# Editing a minibinder against a bacterial thioredoxin domain-containing protein

The target was a thioredoxin domain-containing protein from bacteria.

Target sequence: MNKISKKFKFLLILLAFNLYADTLPNGFLKSMDKKKVDLFQAINGDFTVINFWFLACEPCKKEMIYLSDYNTKYSKYGFKVLSINTDNARTLNKVKPFVNSQNYSFPVLLDPKSLYFRKIGAKVCPYLLVVNDKGEIISRRSGYNPGDEIKLEQEIVSMLFSRISSDTTLVDSSIINILNTVNPQNK

Starting binder sequence: SEEIEERIQELLALIAIFFAVIFPKLKENGNEELAEDFAKIFEAFLSGEGDEEEVLKELEEIIKKAKPERIQRAISFLHAAIELYFKLKKREKQ

Predicted complex (target, then binder):
């Protein structure tokens, strides 16, 4: 009993980590129409991708084309994109005309002092959060390279699969029994 | 290449589980005829990568006929997952 293995200490660390979820901080941001938006209400039980960008960020804008496609493609499955712009007072007046010219399928909110951006611990754009239906941050991504959008789409599909599978209108005891028969740990 | 291959295998496993979830629900909801077509499409999908357009088109025909709306939506989601699989397969060849 005096030798606690590294595996046991590692297991205790993992257990402690699981008790402290990385929760999206609440915040109020203005829409482009200057309406106050409660981020917690905006998520409202959906799986959400939140991206942070500014006008001069070319990789942000390349990524946002795909985010607009995913918002359209997956919205009927309980998924959405919320976009947060971090342009400061110098460039803020150019944001609305730009967004209007792009026809993005998602809303854009404004964080012109970068207070929310810094509150979430972000340092550089592009920055992206994946948030589950409980408001927990399950993925953080910094930067964007071509091809990263496919990895994100795969994460979106995986999250939504879990939700669709556990929906009481779709999941029944026969599926649970199938899963149990293929898992030898449940004998 | 190895990373892409891993992602392809993960997505394929997820697609197979989608099929296992949806297939009995199709049968239970009076779509017996469509369930047969659905199983054939999935078998064709597993057997050949050159059938992207055919697999997706045939799934679209099933979606049009499937009832109720929740089942139709589930098959639409499977269609999106299969489309992503083919995107990954194309990148594997590059």
């Amino acid at each position: 009993m005096n030798k606690i293995s590294k595996k046991f200490k590692f297991l205790l660390i993992l257990l402690a980590f699981n008790l402290y979820a990385d929760t999206l901080p609440n915040g109020f941001l203005k829409s482009m129409d200057k309406k106050k938006v409660d981020l917690f209400q905006a998520i409202n039980g959906d799986f959400t991708v939140i991206n942070f960008w500014f006008l001069a960020c070319e990789p942000c804008k390349k990524e946002m084309i795909y985010l607009s496609d995913y918002n359209t493609k997956y919205s009927k499955y309980g998924f959405k994109v919320l976009s947060i712009n971090t342009d400061n007072a110098r460039t803020l007046n150019k944001v609305k005309p730009f967004v209007n010219s792009q026809n993005y399928s998602f809303p854009v909110l404004l964080d012109p002092k970068s207070l929310y951006f810094r509150k979430i611990g972000a340092k550089v754009c592009p920055y992206l959060l994946v948030v589950n239906d409980k408001g927990e941050i399950i993925s953080r991504r910094s930067g964007y390279n071509p091809g990263d959008e496919i990895k994100l789409e795969q994460e979106i599909v995986s999250m939504l699969f879990s939700r669709i599978s556990s929906d009481t209108t779709l999941v029944d005891s026969s599926i649970i029994n199938i899963l149990n028969t293929v898992n030898p740990q449940n004998k | 290449s190895e990373e892409i291959e891993e992602r392809i295998q993960e997505l394929l496993a997820l697609i197979a589980i989608f099929f296992a979830v949806i297939f009995p629900k199709l049968k239970e909801n009076g779509n017996e005829e469509l369930a047969e077509d659905f199983a054939k499409i999935f078998e064709a999908f597993l057997s050949g990568e050159g059938d992207e357009e055919e697999v997706l088109k045939e799934l679209e025909e099933i979606i049009k006929k499937a009832k109720p709306e929740r089942i139709q939506r589930a098959i639409s989601f499977l269609h999106a997952a299969i489309e992503l699989y083919f995107k990954l397969k194309k990148r594997e060849k590059q």

All structures and effects of sequence changes were computational predictions, not measurements.

## 1. L14S and R73P

Binder L14, in helix 1, lay against target V157 and F161, while R73, in helix 4, met target Y77. All told, the L14S/R73P variant was predicted to bind far more weakly. It had no reliable placement, perhaps because serine removed hydrophobic surface or proline disrupted the helix.

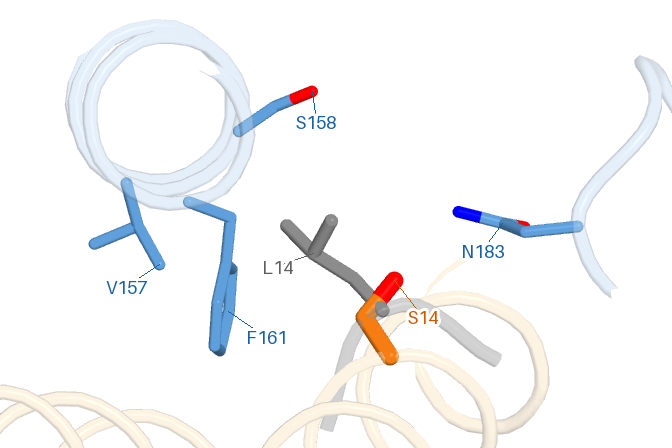
L14S, with the old side chain gray, the new one orange, and target residues including V157 and F161 blue. In every panel, a dashed line is a polar contact in that particular model; the text counts only contacts that most of the models share.

## 2. S76D, F77P and A80R

Binder F77 sat among target Y74, Y77, V157, L160, F161 and I164; S76 and A80 contacted target Y77 and Y74, respectively. Together, S76D, F77P and A80R strongly disfavored predicted binding. No dependable complex emerged, plausibly reflecting a mid-helix proline and new charges beside a hydrophobic patch.

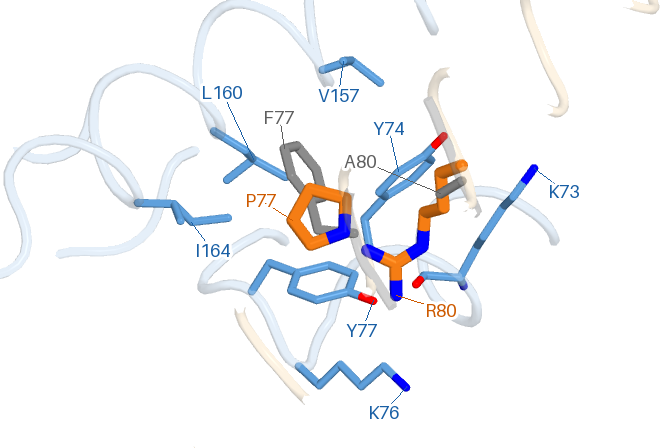
F77P and A80R overlaid on the earlier pose, near target Y74, Y77 and V157.

## 3. A74F, F77Q and L84N

On either side of binder F77, A74 grazed target L170 and L84 rested against target E153 and Q154. A74F, F77Q and L84N were evaluated together, and the prediction was very unfavorable. Docking became uncertain; the polar amides probably replaced nonpolar packing poorly.

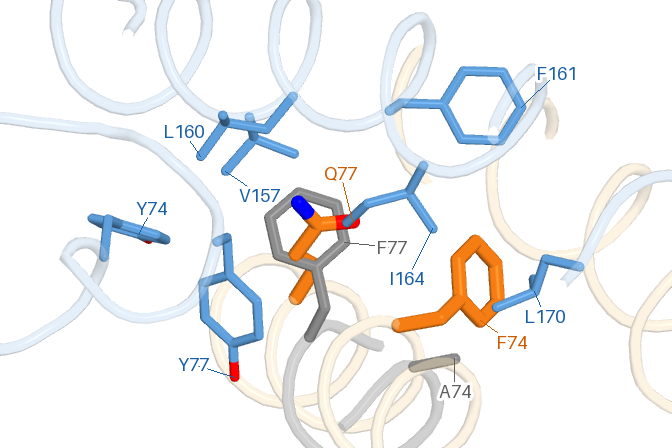
F77Q and A74F overlaid on the earlier pose, near target Y77, F161 and L170.

## 4. R7S, R73Y and F77Y

Binder R7 contacted target K151 and Q154, while R73 and F77 shared target Y77. Overall, the R7S/R73Y/F77Y variant was expected to bind much more weakly. Its contacts were unresolved, though burying a hydroxyl at binder position 77 may have been costly.

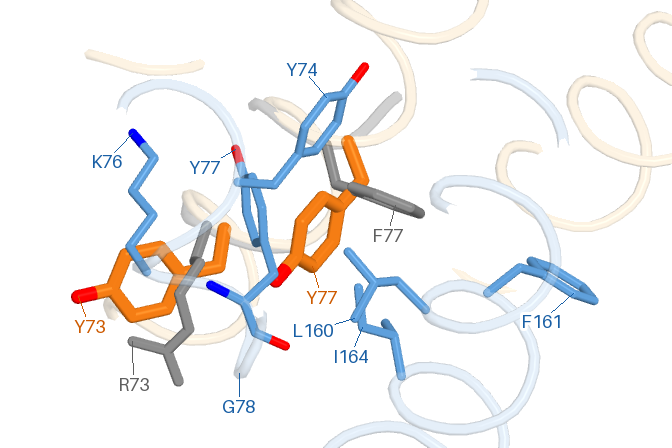
F77Y and R73Y overlaid on the earlier pose, near target Y77, L160 and F161.

## 5. I17V, A81G and R91G

Binder I17 touched target F161, A81 brushed target V157, and R91 met target I150 and formed a salt bridge with E149. I17V, A81G and R91G weighed heavily against modelled binding. No clear pose remained, possibly because the edits removed contacts while the glycines loosened helix 4.

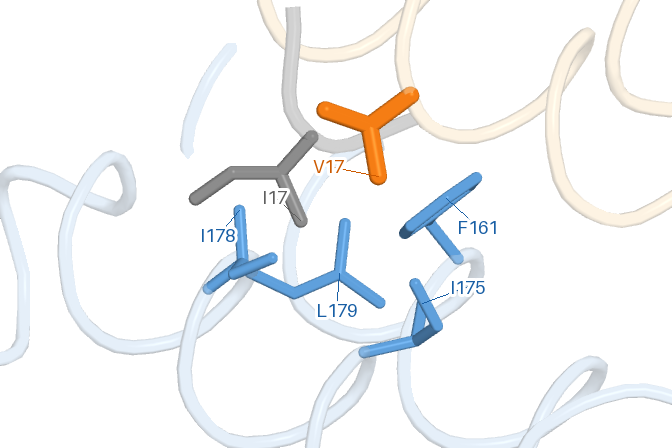
I17V near target F161, I175, I178 and L179.

## 6. L14V, F18H and L88A

Binder L14 and F18 shared target F161, and L88 covered target I150. For L14V, F18H and L88A, the computed verdict was strongly unfavorable. The binder could not be placed reliably, suggesting too much hydrophobic coverage had been lost across both helices.

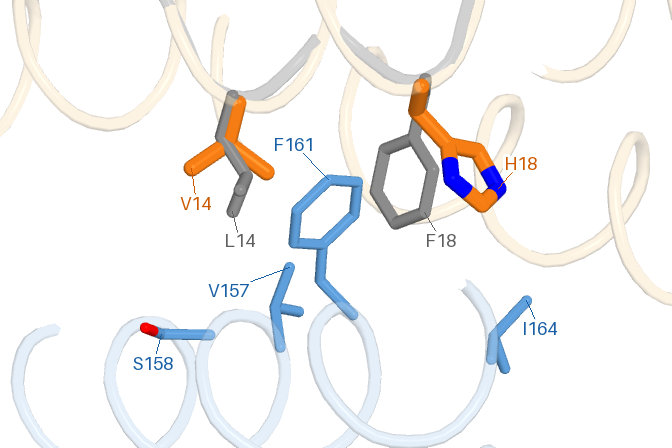
L14V and F18H overlaid on the earlier pose, near target V157 and F161.

## 7. R7Y, L11S and F77L

Binder R7 lay near the like charge of target K151, L11 skimmed target Q154 and V157, and F77 occupied the hydrophobic patch. All told, the R7Y/L11S/F77L variant was predicted to bind far more strongly, and it replaced the starting sequence as the working design.

Y7 leaned on target K151, which gained a salt bridge with binder E10. S11 stayed marginal, and L77 kept the patch except for target I164. Binder F18 gained target V157, and V21 gained target F161. Relieved repulsion and a better fit for leucine may both have contributed.

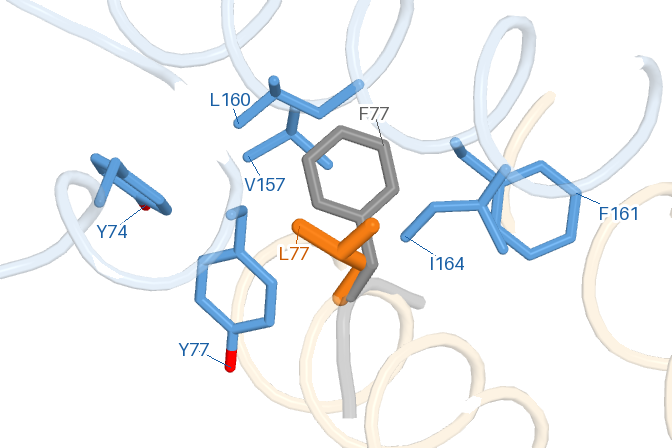
F77L among target Y74, Y77, V157, L160, F161 and I164.

## 8. L84K, K87R and L88E

Binder L84 met target E153 and Q154, K87 paired with target E153, and L88 covered target I150. L84K, K87R and L88E sharply disfavored predicted binding. The pose became indeterminate, probably because charged groups suited the leucines' packing sites poorly.

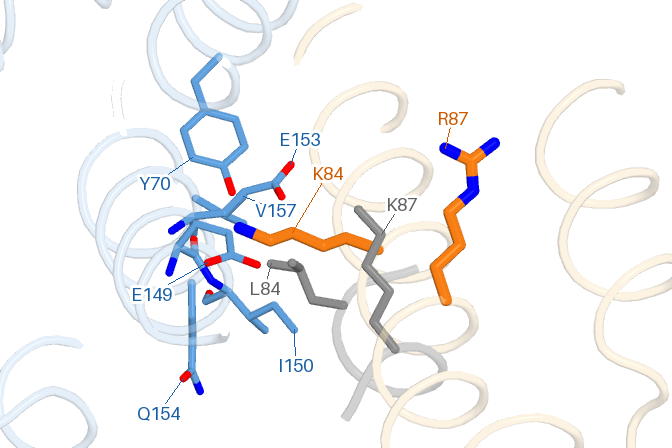
L84K and K87R overlaid on the earlier pose, near target I150, E153 and Q154.

## 9. F18L and L88Q

Binder F18 contacted target V157, F161 and L179, and L88 touched target I150. F18L and L88Q were assessed together, and the prediction was very unfavorable. L18 retained only target F161, Q88 still met target I150, and binder R73 lost a hydrogen bond to the target's K76 backbone. These losses, or a polar amide against I150, may have been responsible.

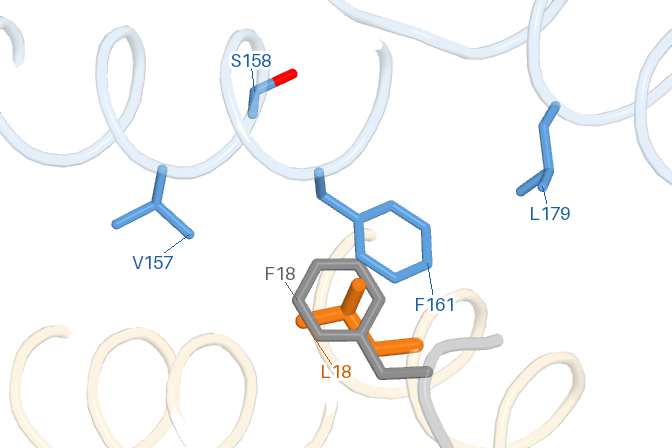
F18L near target V157, F161 and L179.

## 10. F18N, P24Q and R73L

Binder F18 lay on the target's F161 patch, P24 had no consistent partner, and R73 engaged target Y77 and the K76 backbone. Overall, the F18N/P24Q/R73L variant was expected to bind much more weakly. No trustworthy contacts explained this, although leucine could not supply arginine's side-chain hydrogen bond.

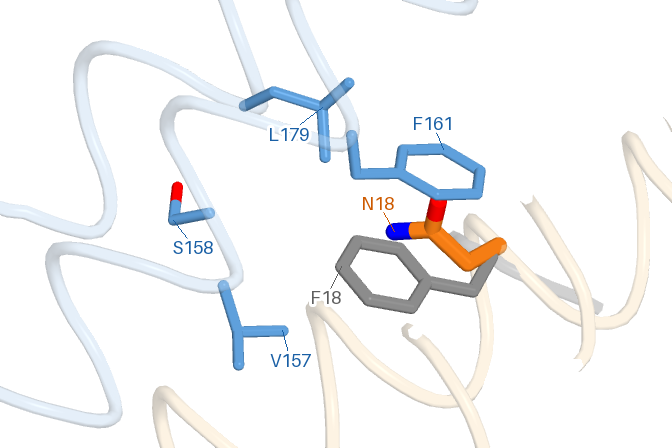
F18N overlaid on the earlier pose, near target V157, F161 and L179.

## 11. L14V and R73L

Binder L14 now touched target S158 and V182, while R73 held target K76 and Y77. L14V with R73L strongly disfavored modelled binding. Placement was unreliable; valine's shorter reach and lower helix propensity may have compounded the loss of polarity at position 73.

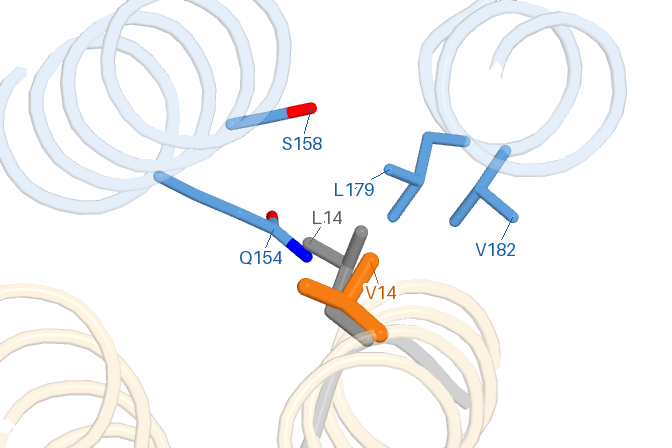
L14V overlaid on the earlier pose, near target S158 and V182.

## 12. R73L, E83Y and L88M

Binder R73 met target K76 and Y77, E83 formed a salt bridge with target K73, and L88 touched target I150. For R73L, E83Y and L88M, the computed call was very unfavorable. No definite arrangement emerged, and lost polar interactions were a possible cause.

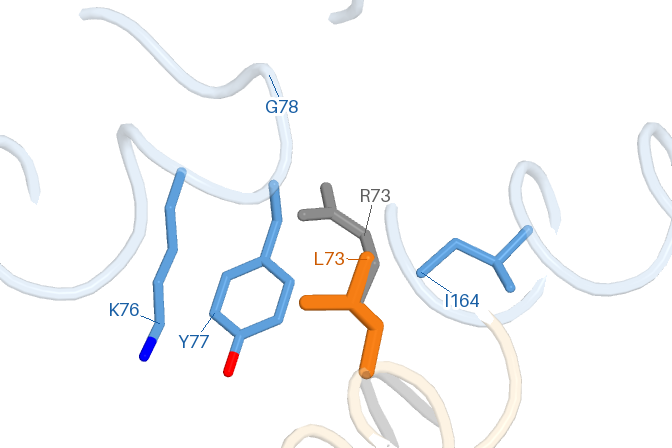
R73L overlaid on the earlier pose, near target K76 and Y77.

## 13. L14Q, R73L and E83Y

Binder L14 contacted target S158 and V182, while R73 and E83 made polar contacts with target K76 and K73, respectively. All told, the L14Q/R73L/E83Y variant was predicted to bind far more weakly. Docking was again uncertain. The recurring R73L was a reasonable suspect, but was never tested alone.

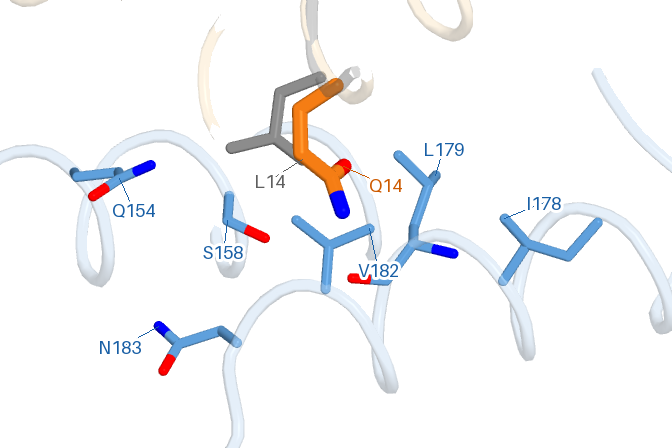
L14Q overlaid on the earlier pose, near target S158, L179 and V182.

## 14. F18Q, A74M and K87R

Binder F18 and A74 both touched target F161, and K87 paired with target E153. F18Q, A74M and K87R favored predicted binding and entered the working design.

M74 reached target F161, I164 and S165, and binder R70 and R73 also gained I164. Q18 kept only target F161. R87 preserved the salt bridge, despite approaching the positive target K73. Broader packing around I164 plausibly outweighed the loss of the aromatic ring.

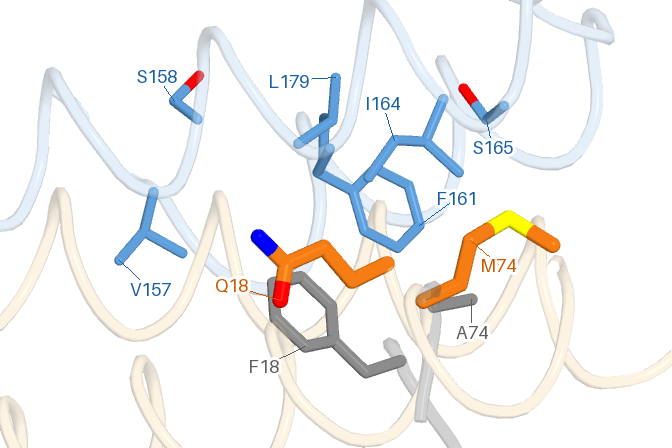
F18Q and A74M near target F161, I164 and S165.

## 15. A80L, L88R and R91L

Binder A80 lightly contacted target Y74 and V157, while L88 and R91 shared target I150. A80L, L88R and R91L were evaluated, and the prediction was unfavorable. L80 settled against target Y74 and L91 retained target I150, but R88 only grazed target G147 and I150. Binder E83 also lost its bridge to target K73. Poorer coverage of I150 may have outweighed the added packing.

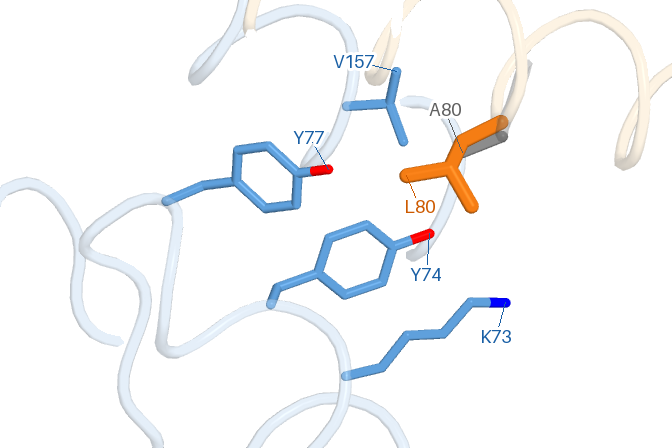
A80L near target K73, Y74, Y77 and V157.

## 16. S76E and A80H

Binder S76 rested on target Y77, and A80 just reached target Y74 and V157. Overall, the S76E/A80H variant was predicted to bind more strongly and became the working design.

E76 added a salt bridge to target K76 and a hydrogen bond to target Y77, while H80 nestled against target K73, Y74 and Y77. These larger polar side chains apparently suited the lysine and tyrosine surface, offsetting lost contacts from binder R73 to target I164 and binder E83 to target K73.

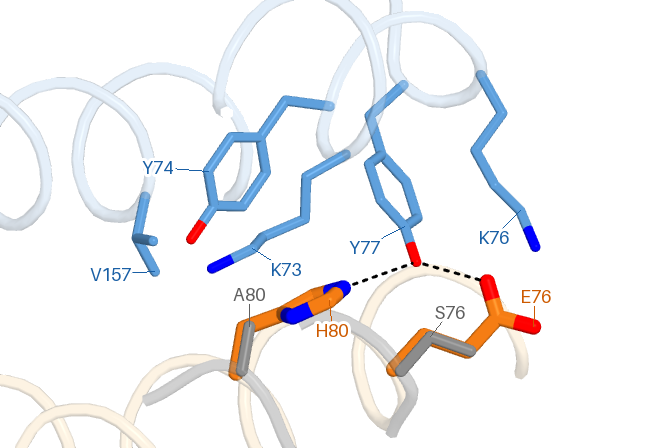
A80H and S76E near target K73, Y74, K76 and Y77.

## 17. Y7T, R70W and R73D

Binder Y7 contacted target K151 and Q154, R70 touched target I164, and R73 lay on target Y77 near the positive K76. Y7T, R70W and R73D had a roughly neutral influence on predicted binding and were not retained.

T7 and W70 preserved the old packing, D73 formed a salt bridge with target K76, and binder L77 gained target Y74. However, binder E10 and R91 lost their salt bridges, and H80 lost target Y77. Gains and losses may have cancelled.

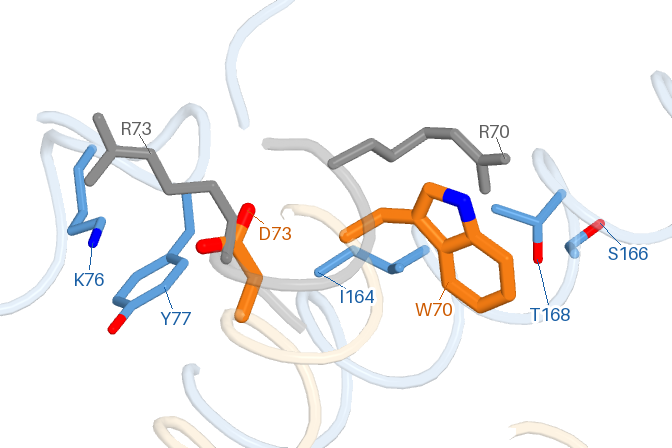
R73D and R70W near target K76, Y77 and I164.

## 18. S11L, L14H and M74I

Binder S11 brushed target Q154, L14 met target S158, and M74 spanned target F161, I164 and S165. For S11L, L14H and M74I, the computed verdict was strongly unfavorable. No reliable pose remained; branched isoleucine may have lacked methionine's reach, or histidine may have fitted poorly.

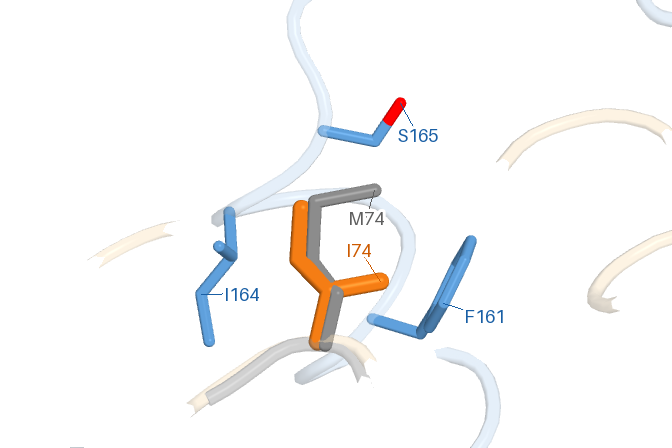
M74I overlaid on the earlier pose, near target F161, I164 and S165.

## The final design and the target's preferences

The best design came from trial 16 and was predicted to bind far better than the start. It carried R7Y, L11S, F18Q, A74M, S76E, F77L, A80H and K87R.

Final binder sequence: SEEIEEYIQESLALIAIQFAVIFPKLKENGNEELAEDFAKIFEAFLSGEGDEEEVLKELEEIIKKAKPERIQRMIELLHHAIELYFRLKKREKQ

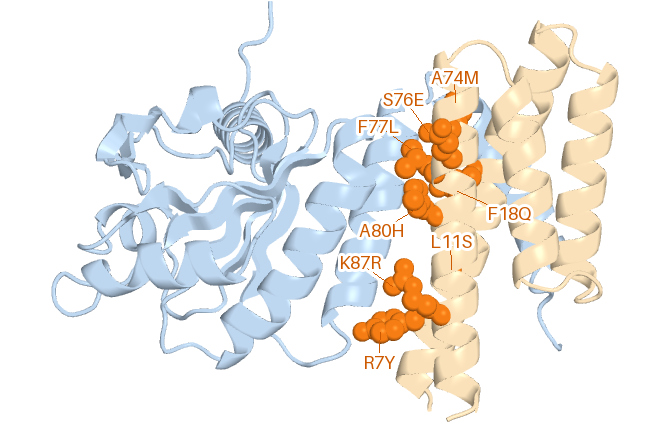
The final complex, with the target pale blue, the binder pale orange and the changed side chains as orange spheres.

Because edits always came in groups, individual preferences remained inferences. The predictions favored aliphatic side chains on binder helix 4: methionine at 74 and leucine at 77 around target F161, leucine at 84 against target E153 and Q154, and leucine at 88 on target I150. Beside these, they favored glutamate at 76 and histidine at 80 facing the target's lysines and tyrosines, with positive residues at 87 and 91 for target E153 and E149.

On binder helix 1, they favored an uncharged residue at 7 and glutamate at 10 beside target K151, with leucine retained at 14. They disfavored combinations that put proline or glycine into helix 4, leucine at 73, or polar groups at 77, 84 or 88, and every combination that replaced binder L14.